A binder for this site on bacterial methylmalonyl-CoA mutase had to cover a patch of isoleucine, leucine, proline and phenylalanine side chains while accommodating the charged groups and loop backbone around it. Burying nonpolar surface is generally favorable, but polar groups that lose their water need new partners. All structures and outcomes described here were computed, and none was measured.

Target sequence: MELNKKIRVLLVSDSPGHATGYYVVGKGLREAGIEVILGGFQIPPQIVKSAVQEDVDFIGYRIMDGAPEILVPRLVELLKERSIRDIQIIVGGIIPPPIVPTLKGIGIEGIFTPGTKISDIVDYVRSHFDAGTSG

Starting minibinder, 66 residues: NFENLSEEDAKFVLEYLKAVVRRYKKEKRPSKEETKAFIEKKVREYFGPRPTPKKEKALKELYKLV

A model of the two together, with the target as the first chain:
């Protein structure tokens, strides 16, 4: 039992709209024992600042209206520019299938559609926290 | 809510929104009126409802894409 490990996730969105799915994901993660910071609508520079300030393990970037092929690479770039290696990115929402290889090519493994079961996201976060953390 | 974007962040938002508008035009083939409305909606989302110099600059730049 690993009760002293607290996974922290910053959940953010590319849009003020489509809020129901955003809150459902946040609630489901929290019910599974994950600490969720609801960061709301943010752009990549703000997301990096929030992620550092909140000392998160994961950023969950929910993209519903925008261009994931621009937003996600920018977020990855900004983390690299700051030499931040201990924060992992999960991408969710409406991700066009042709964009998926692009995201995987820059290191994004966790890509989830709106129909994804919350349990699948929980399982991903737990397994990648255990495998990816030295602490 | 992006009430007071830095100059650097405002530049990112403007370049990002140019790409989003170009994609919208390519995918939806909207009328000029629809494009203007889309731009105004996006600018309001990122710069807020109040007129500011950064918002007006962004609108002027994005209207060039109409």

The binder's first helix presented Asp9, Phe12, Val13, Tyr16 and Arg23 to the target. Its second helix added Glu45 and Tyr46, and its N-terminal loop added Phe2. Each variant was made from, and compared with, the best design so far, called the template.

Phe2→Tyr/Arg23→Thr gave a predicted loss. Phe2 had rested against target Phe41, Gln42, Ile43 and Gln46, whereas the tyrosine found no lasting partner. The short, neutral threonine gave up the salt bridge to target Glu69 and only grazed Gly66. Elsewhere, binder Glu8 paired with target Arg74, and binder Tyr16 moved its hydrogen bond from target Ala67 to Asp14. Either edit could have been responsible.

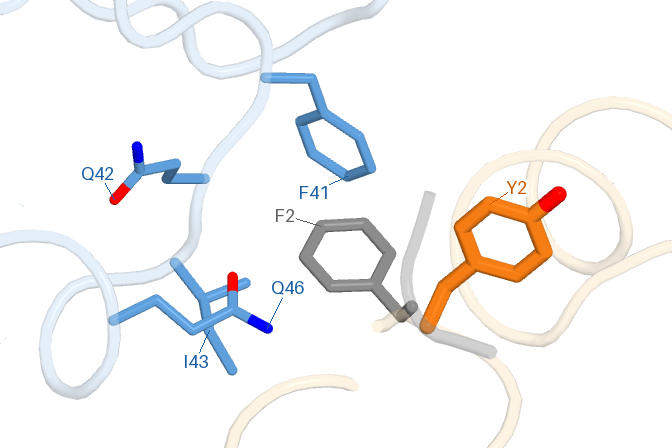
Phe2→Tyr, with the old side chain in gray, the new one in orange, and target Phe41, Gln42, Ile43 and Gln46 in blue. Dashes in these pictures mark polar contacts in a single prediction; the description keeps to bonds found in a majority of the models.

With Tyr16→Phe, the modelled interface deteriorated. The tyrosine had hydrogen-bonded to the backbone of target Ala67 while lying against Ile70 and Leu71. Phenylalanine touched Ala67 and Leu71 but had no hydroxyl to make the bond, which suggested that a ring reaching this close to the target backbone was better off carrying a polar group.

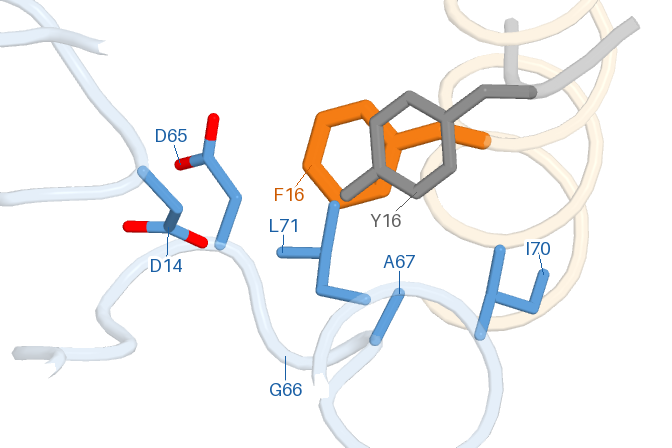
Tyr16→Phe among target Asp14, Asp65, Gly66, Ala67, Ile70 and Leu71.

Tyr16→Lys also produced a predicted loss. Lysine kept the contact with target Leu71, but it left Ile70 and bonded to the backbone of Asp14 instead of Ala67. Binder Tyr46 also came away from target Ile43. A hydrogen bond from a flexible, charged chain apparently did not make up for these changes.

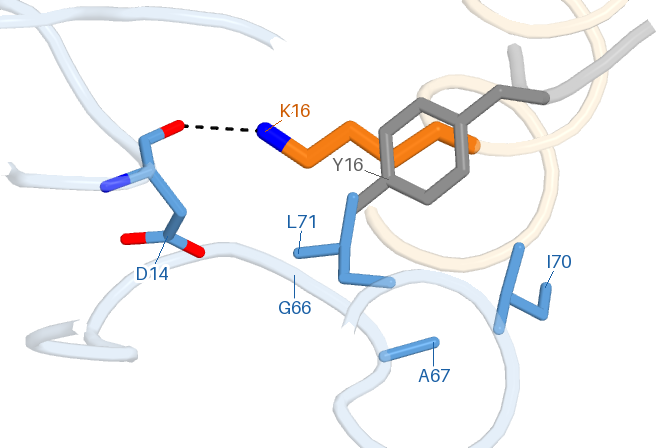
Tyr16→Lys with target Asp14, Gly66, Ala67, Ile70 and Leu71.

Phe12→Lys brought a large predicted loss. The phenyl ring had sat against target Ile43, Pro44 and Arg74, and with lysine the binder could not be placed reliably. Removing a broad nonpolar face and putting a positive charge near an arginine were both plausible causes.

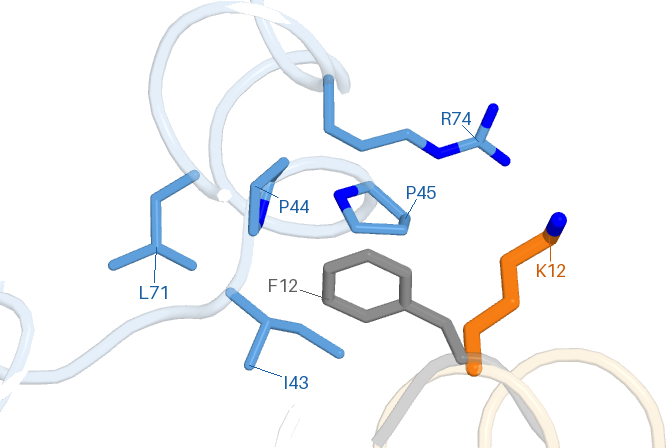
Phe12→Lys, laid onto the earlier design's pose, with target Ile43, Pro44, Pro45, Leu71 and Arg74.

Ala19→Phe improved the modelled interface. From its place on the first helix, the alanine methyl had scarcely reached target Ile70, while the ring lay against Ala67, Glu69 and Ile70. The gain probably came from covering surface that the small residue had left open. This variant became the template.

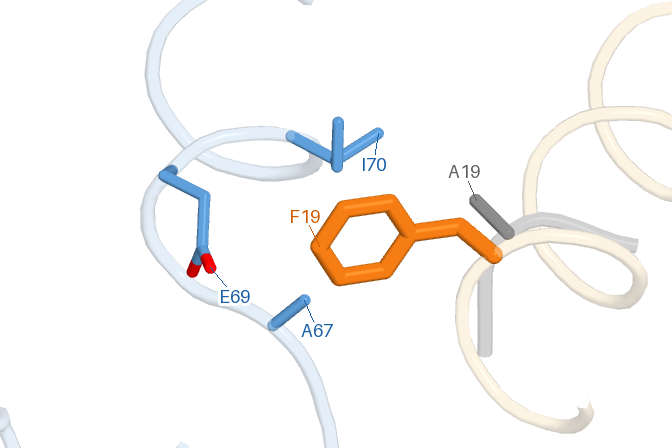
Ala19→Phe beside target Ala67, Glu69 and Ile70.

Asp9→Ser left the prediction essentially unchanged. In the new template, the aspartate leaned on target Pro45 without forming a salt bridge, and serine only brushed Ile43 and Pro45. The carboxylate therefore seemed to contribute little. The template kept Asp9.

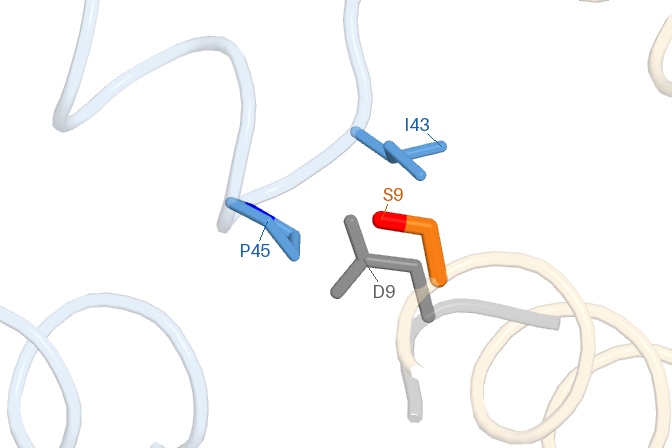
Asp9→Ser next to target Ile43 and Pro45.

Under Phe2→Tyr/Tyr16→Lys, the modelled interface deteriorated sharply. Phe2 had no stable contact in this template, and its replacement reached target Pro16 and Phe41. The lysine exchanged target Ala67 and Ile70 for a salt bridge and a backbone hydrogen bond with Asp14. Binder Lys42 and Tyr46 gained polar contacts with target Asp65, although Tyr46 left target Ile43. The new polar pairs may not have repaid the lost packing and the cost of shedding water.

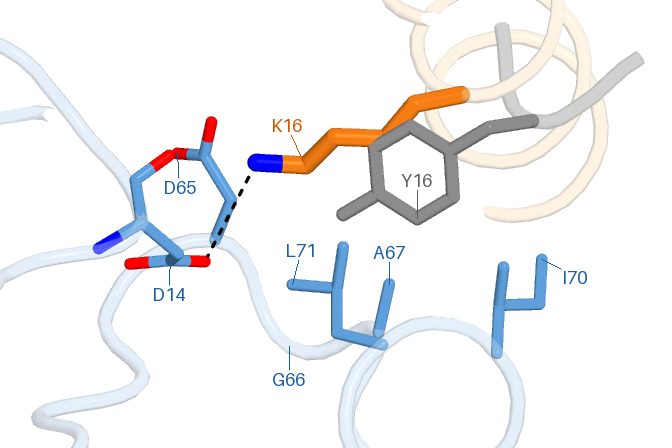
The Tyr16→Lys edit with target Asp14, Asp65, Gly66, Ala67, Ile70 and Leu71.

Tyr16→Val came out about level with the template and was not carried forward. Valine touched only target Leu71, giving up Ile70 and the bond to Ala67, while binder Vale position 20, one helical turn along, settled against target Gly66. That new contact may have offered some compensation. At least with binder Phe19 present, a hydrogen bond from position 16 appeared dispensable.

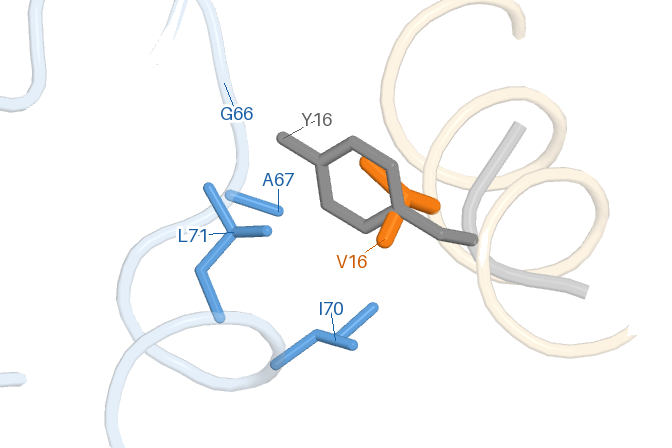
Tyr16→Val facing target Gly66, Ala67, Ile70 and Leu71.

A predicted loss followed Tyr16→Phe/Glu45→Leu. The phenylalanine lay against target Gly66, Ala67, Ile70 and Leu71 but made no backbone hydrogen bond. On the second helix, leucine retained the glutamate's contact with target Pro16 and added Phe41. The result agreed with the earlier loss from phenylalanine alone at position 16, though the leucine's own effect remained unknown.

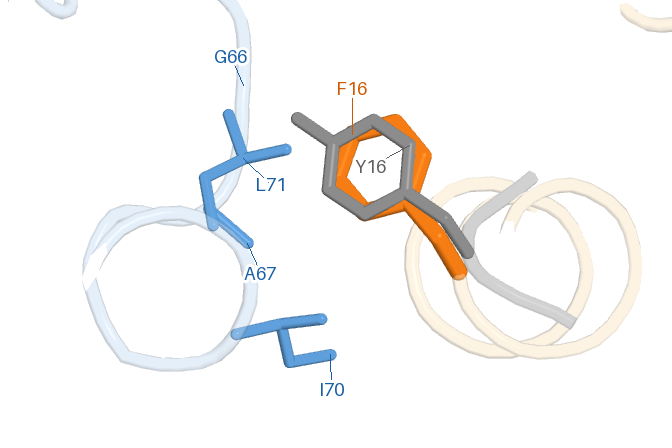
The Tyr16→Phe edit beside target Gly66, Ala67, Ile70 and Leu71.

Phe12→Met caused a large predicted loss. In this template the ring spanned two target helices, touching Pro44 on one and Ile70, Leu71 and Arg74 on the other. Methionine yielded no dependable binding arrangement. Since it too is nonpolar, the position seemed to need the breadth and rigidity of the ring as well as its hydrophobicity.

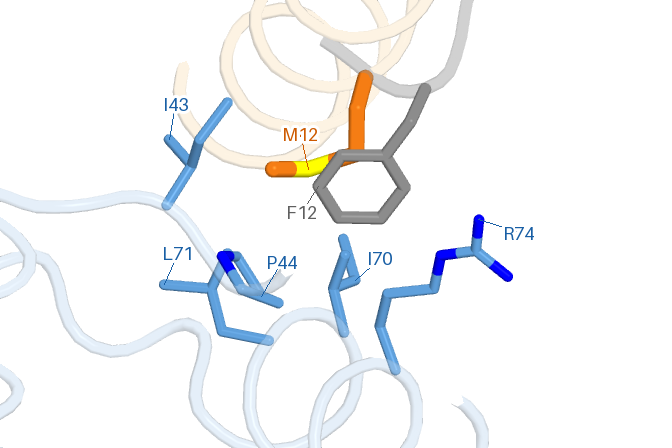
Phe12→Met among target Ile43, Pro44, Ile70, Leu71 and Arg74.

The modelled interface deteriorated severely with Val13→Tyr/Tyr16→Ile. Val13 had contacted target Ile43, and Tyr16 had engaged target Ala67, Ile70 and Leu71, but the variant's placement was too uncertain to assign new contacts. Because valine, a similar branched residue, had been tolerated at position 16, crowding by the tyrosine at 13 was a reasonable suspicion. That edit was not tested alone.

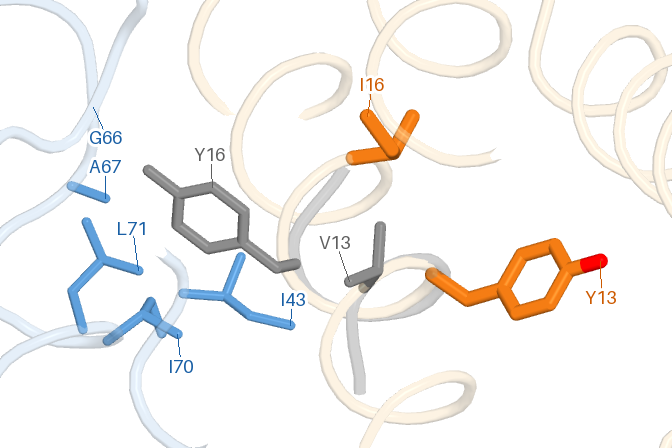
Val13→Tyr/Tyr16→Ile, laid onto the earlier design's pose, with target Ile43, Gly66, Ala67, Ile70 and Leu71.

For Tyr16→Phe/Glu45→Tyr, the predicted loss was large. Phenylalanine preserved the packing against target Ala67, Ile70 and Leu71, again without the hydrogen bond. The new tyrosine touched target Pro16 and Phe41, while binder Val13 lost its hold on target Ile43. A bulky ring on the second helix may have disturbed the seating of the first, adding to the cost at position 16.

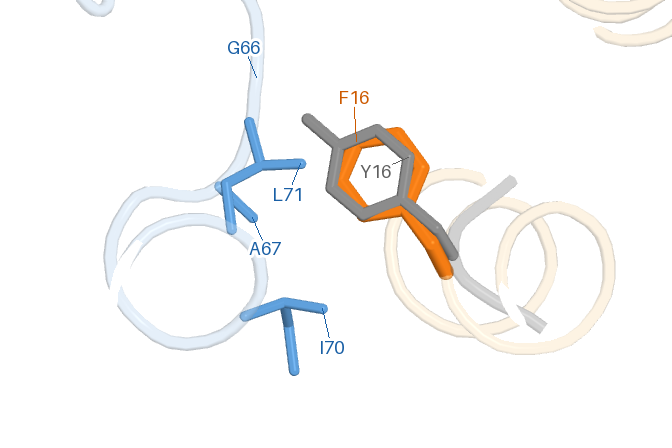
Target Gly66, Ala67, Ile70 and Leu71 around the Tyr16→Phe edit.

Asp9→Met led to a large predicted loss. Methionine reached target Ile43, Pro45 and Gln46, where aspartate had touched only Pro45. The contacts did not explain the result, and the case showed that wider packing alone was a poor guide to the outcome.

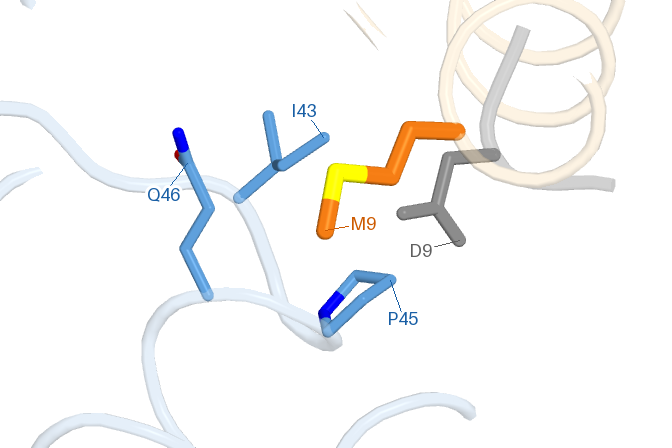
Asp9→Met beside target Ile43, Pro45 and Gln46.

With Phe12→Leu/Glu45→Ala, the modelled interface deteriorated greatly. The edits removed the ring that lay against target Pro44, Ile70, Leu71 and Arg74 and shortened the side chain that met target Pro16. No trustworthy complex emerged. This resembled the other replacements of binder Phe12, although the alanine could have contributed.

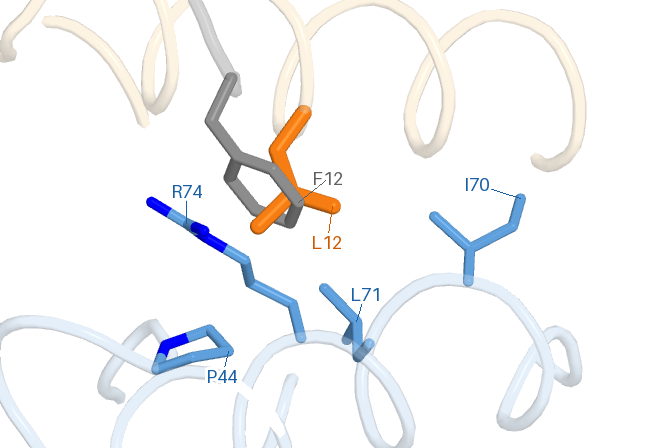
The Phe12→Leu edit with target Pro44, Ile70, Leu71 and Arg74.

Phe2→Arg/Tyr16→His delivered a large predicted gain. Where Phe2 had lacked a steady partner, arginine lay against target Phe41 and hydrogen-bonded to its backbone, a double role suited to a long chain with a polar tip. Histidine kept the tyrosine's bond to the target Ala67 backbone and its packing against Ala67, Ile70 and Leu71. In addition, binder Val20 met target Gly66, and binder Lys42 formed a salt bridge with target Asp65. The smaller ring may have let the helix sit closer, but the credit could not be divided between the edits. Both passed into the new template.

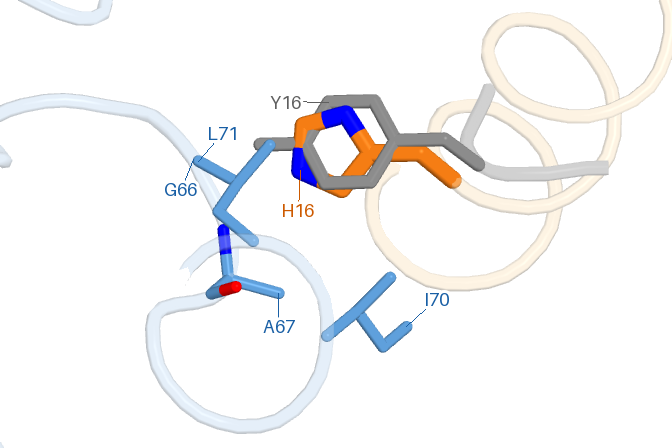
The Tyr16→His edit facing target Gly66, Ala67, Ile70 and Leu71.

Arg2→Asp/His16→Tyr resulted in a predicted loss. Aspartate, short and lacking arginine's hydrogen-bond donors, did not hold on to target Phe41. Tyrosine made the same contacts as histidine, yet binder Val20 parted from target Gly66. This fitted the idea that a smaller residue at 16 allowed a closer approach, though positions 2 and 16 had again changed together.

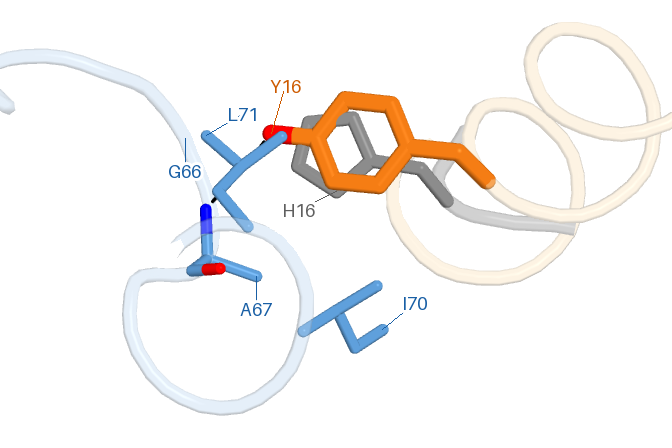
The His16→Tyr edit with target Gly66, Ala67, Ile70 and Leu71.

The modelled interface also deteriorated with Arg2→Leu/Phe19→Met. Leucine made nonpolar contact with target Phe41 and Ile43, but its side chain could not bond to the backbone. Methionine kept target Ala67 and Ile70 and lost Glu69. Each edit gave up an interaction, and either might have accounted for the decline.

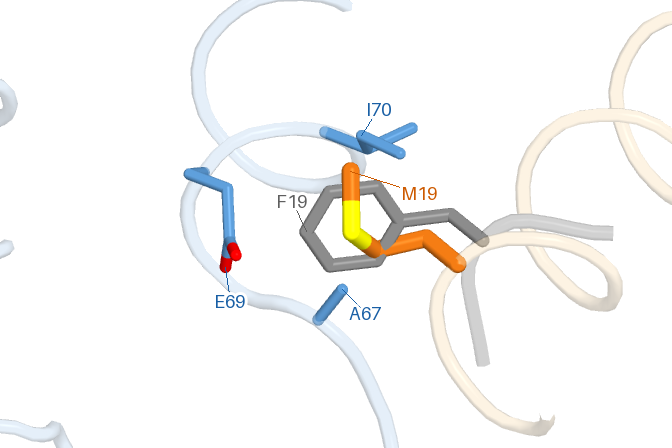
The Phe19→Met edit next to target Ala67, Glu69 and Ile70.

Phe19→His/Val20→Thr ended in a large predicted loss. Histidine stayed against target Ala67 and Ile70 and formed a hydrogen bond with Glu69. Threonine lost the valine's contact with target Gly66 and only skimmed Asp65. Both edits made this stretch of helix more polar with little change in shape, so the cost of burying polar atoms may have outweighed the new bond.

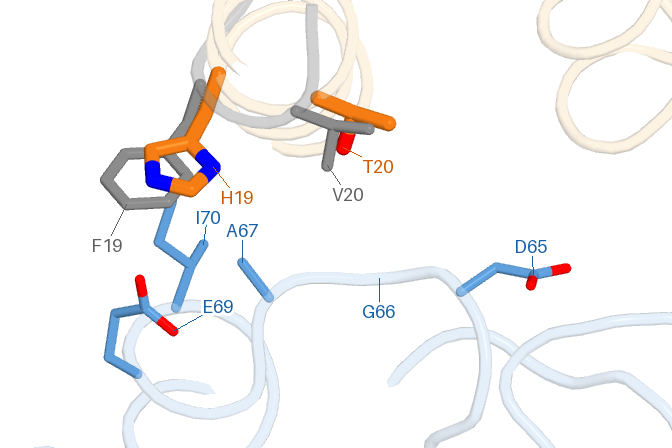
Phe19→His/Val20→Thr with target Asp65, Gly66, Ala67, Glu69 and Ile70.

The best design overall carried Phe2→Arg/Tyr16→His/Ala19→Phe. It represented a large predicted gain over the start, and its interface was modelled with confidence.

Final sequence: NRENLSEEDAKFVLEHLKFVVRRYKKEKRPSKEETKAFIEKKVREYFGPRPTPKKEKALKELYKLV

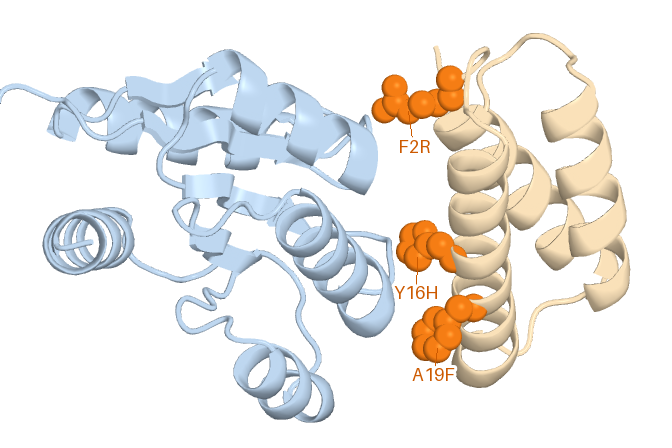
The whole final complex, with the target in pale blue, the binder in pale orange, and side chains that differ from the start as orange spheres.

The predictions favored a binder whose first helix laid a row of rings along target Ile70 and its neighbors. Binder position 12 needed phenylalanine among the residues tried, and position 19 did better with phenylalanine than with alanine, the one gain traced to a single edit. Position 16 suited a ring able to hydrogen-bond to the target Ala67 backbone, although valine was tolerated. The best combination paired histidine there with arginine at position 2, which engaged target Phe41. Around this core, the best design kept compact valines at 13 and 20, and binder Tyr46 against target Phe41 and Ile43. It also had salt bridges from binder Glu8 and Lys42 to target Arg74 and Asp65, respectively, and hydrogen bonds from binder Arg23 to the target backbone at Asp65 and Gly66. None of these supporting residues was tested alone.

The predictions disfavored replacing binder Phe12, putting phenylalanine or lysine at 16, and putting methionine at 9. On the weaker evidence of paired edits, they also went against a bulky residue at 13, large hydrophobic residues at 45, and polar residues at 19 and 20.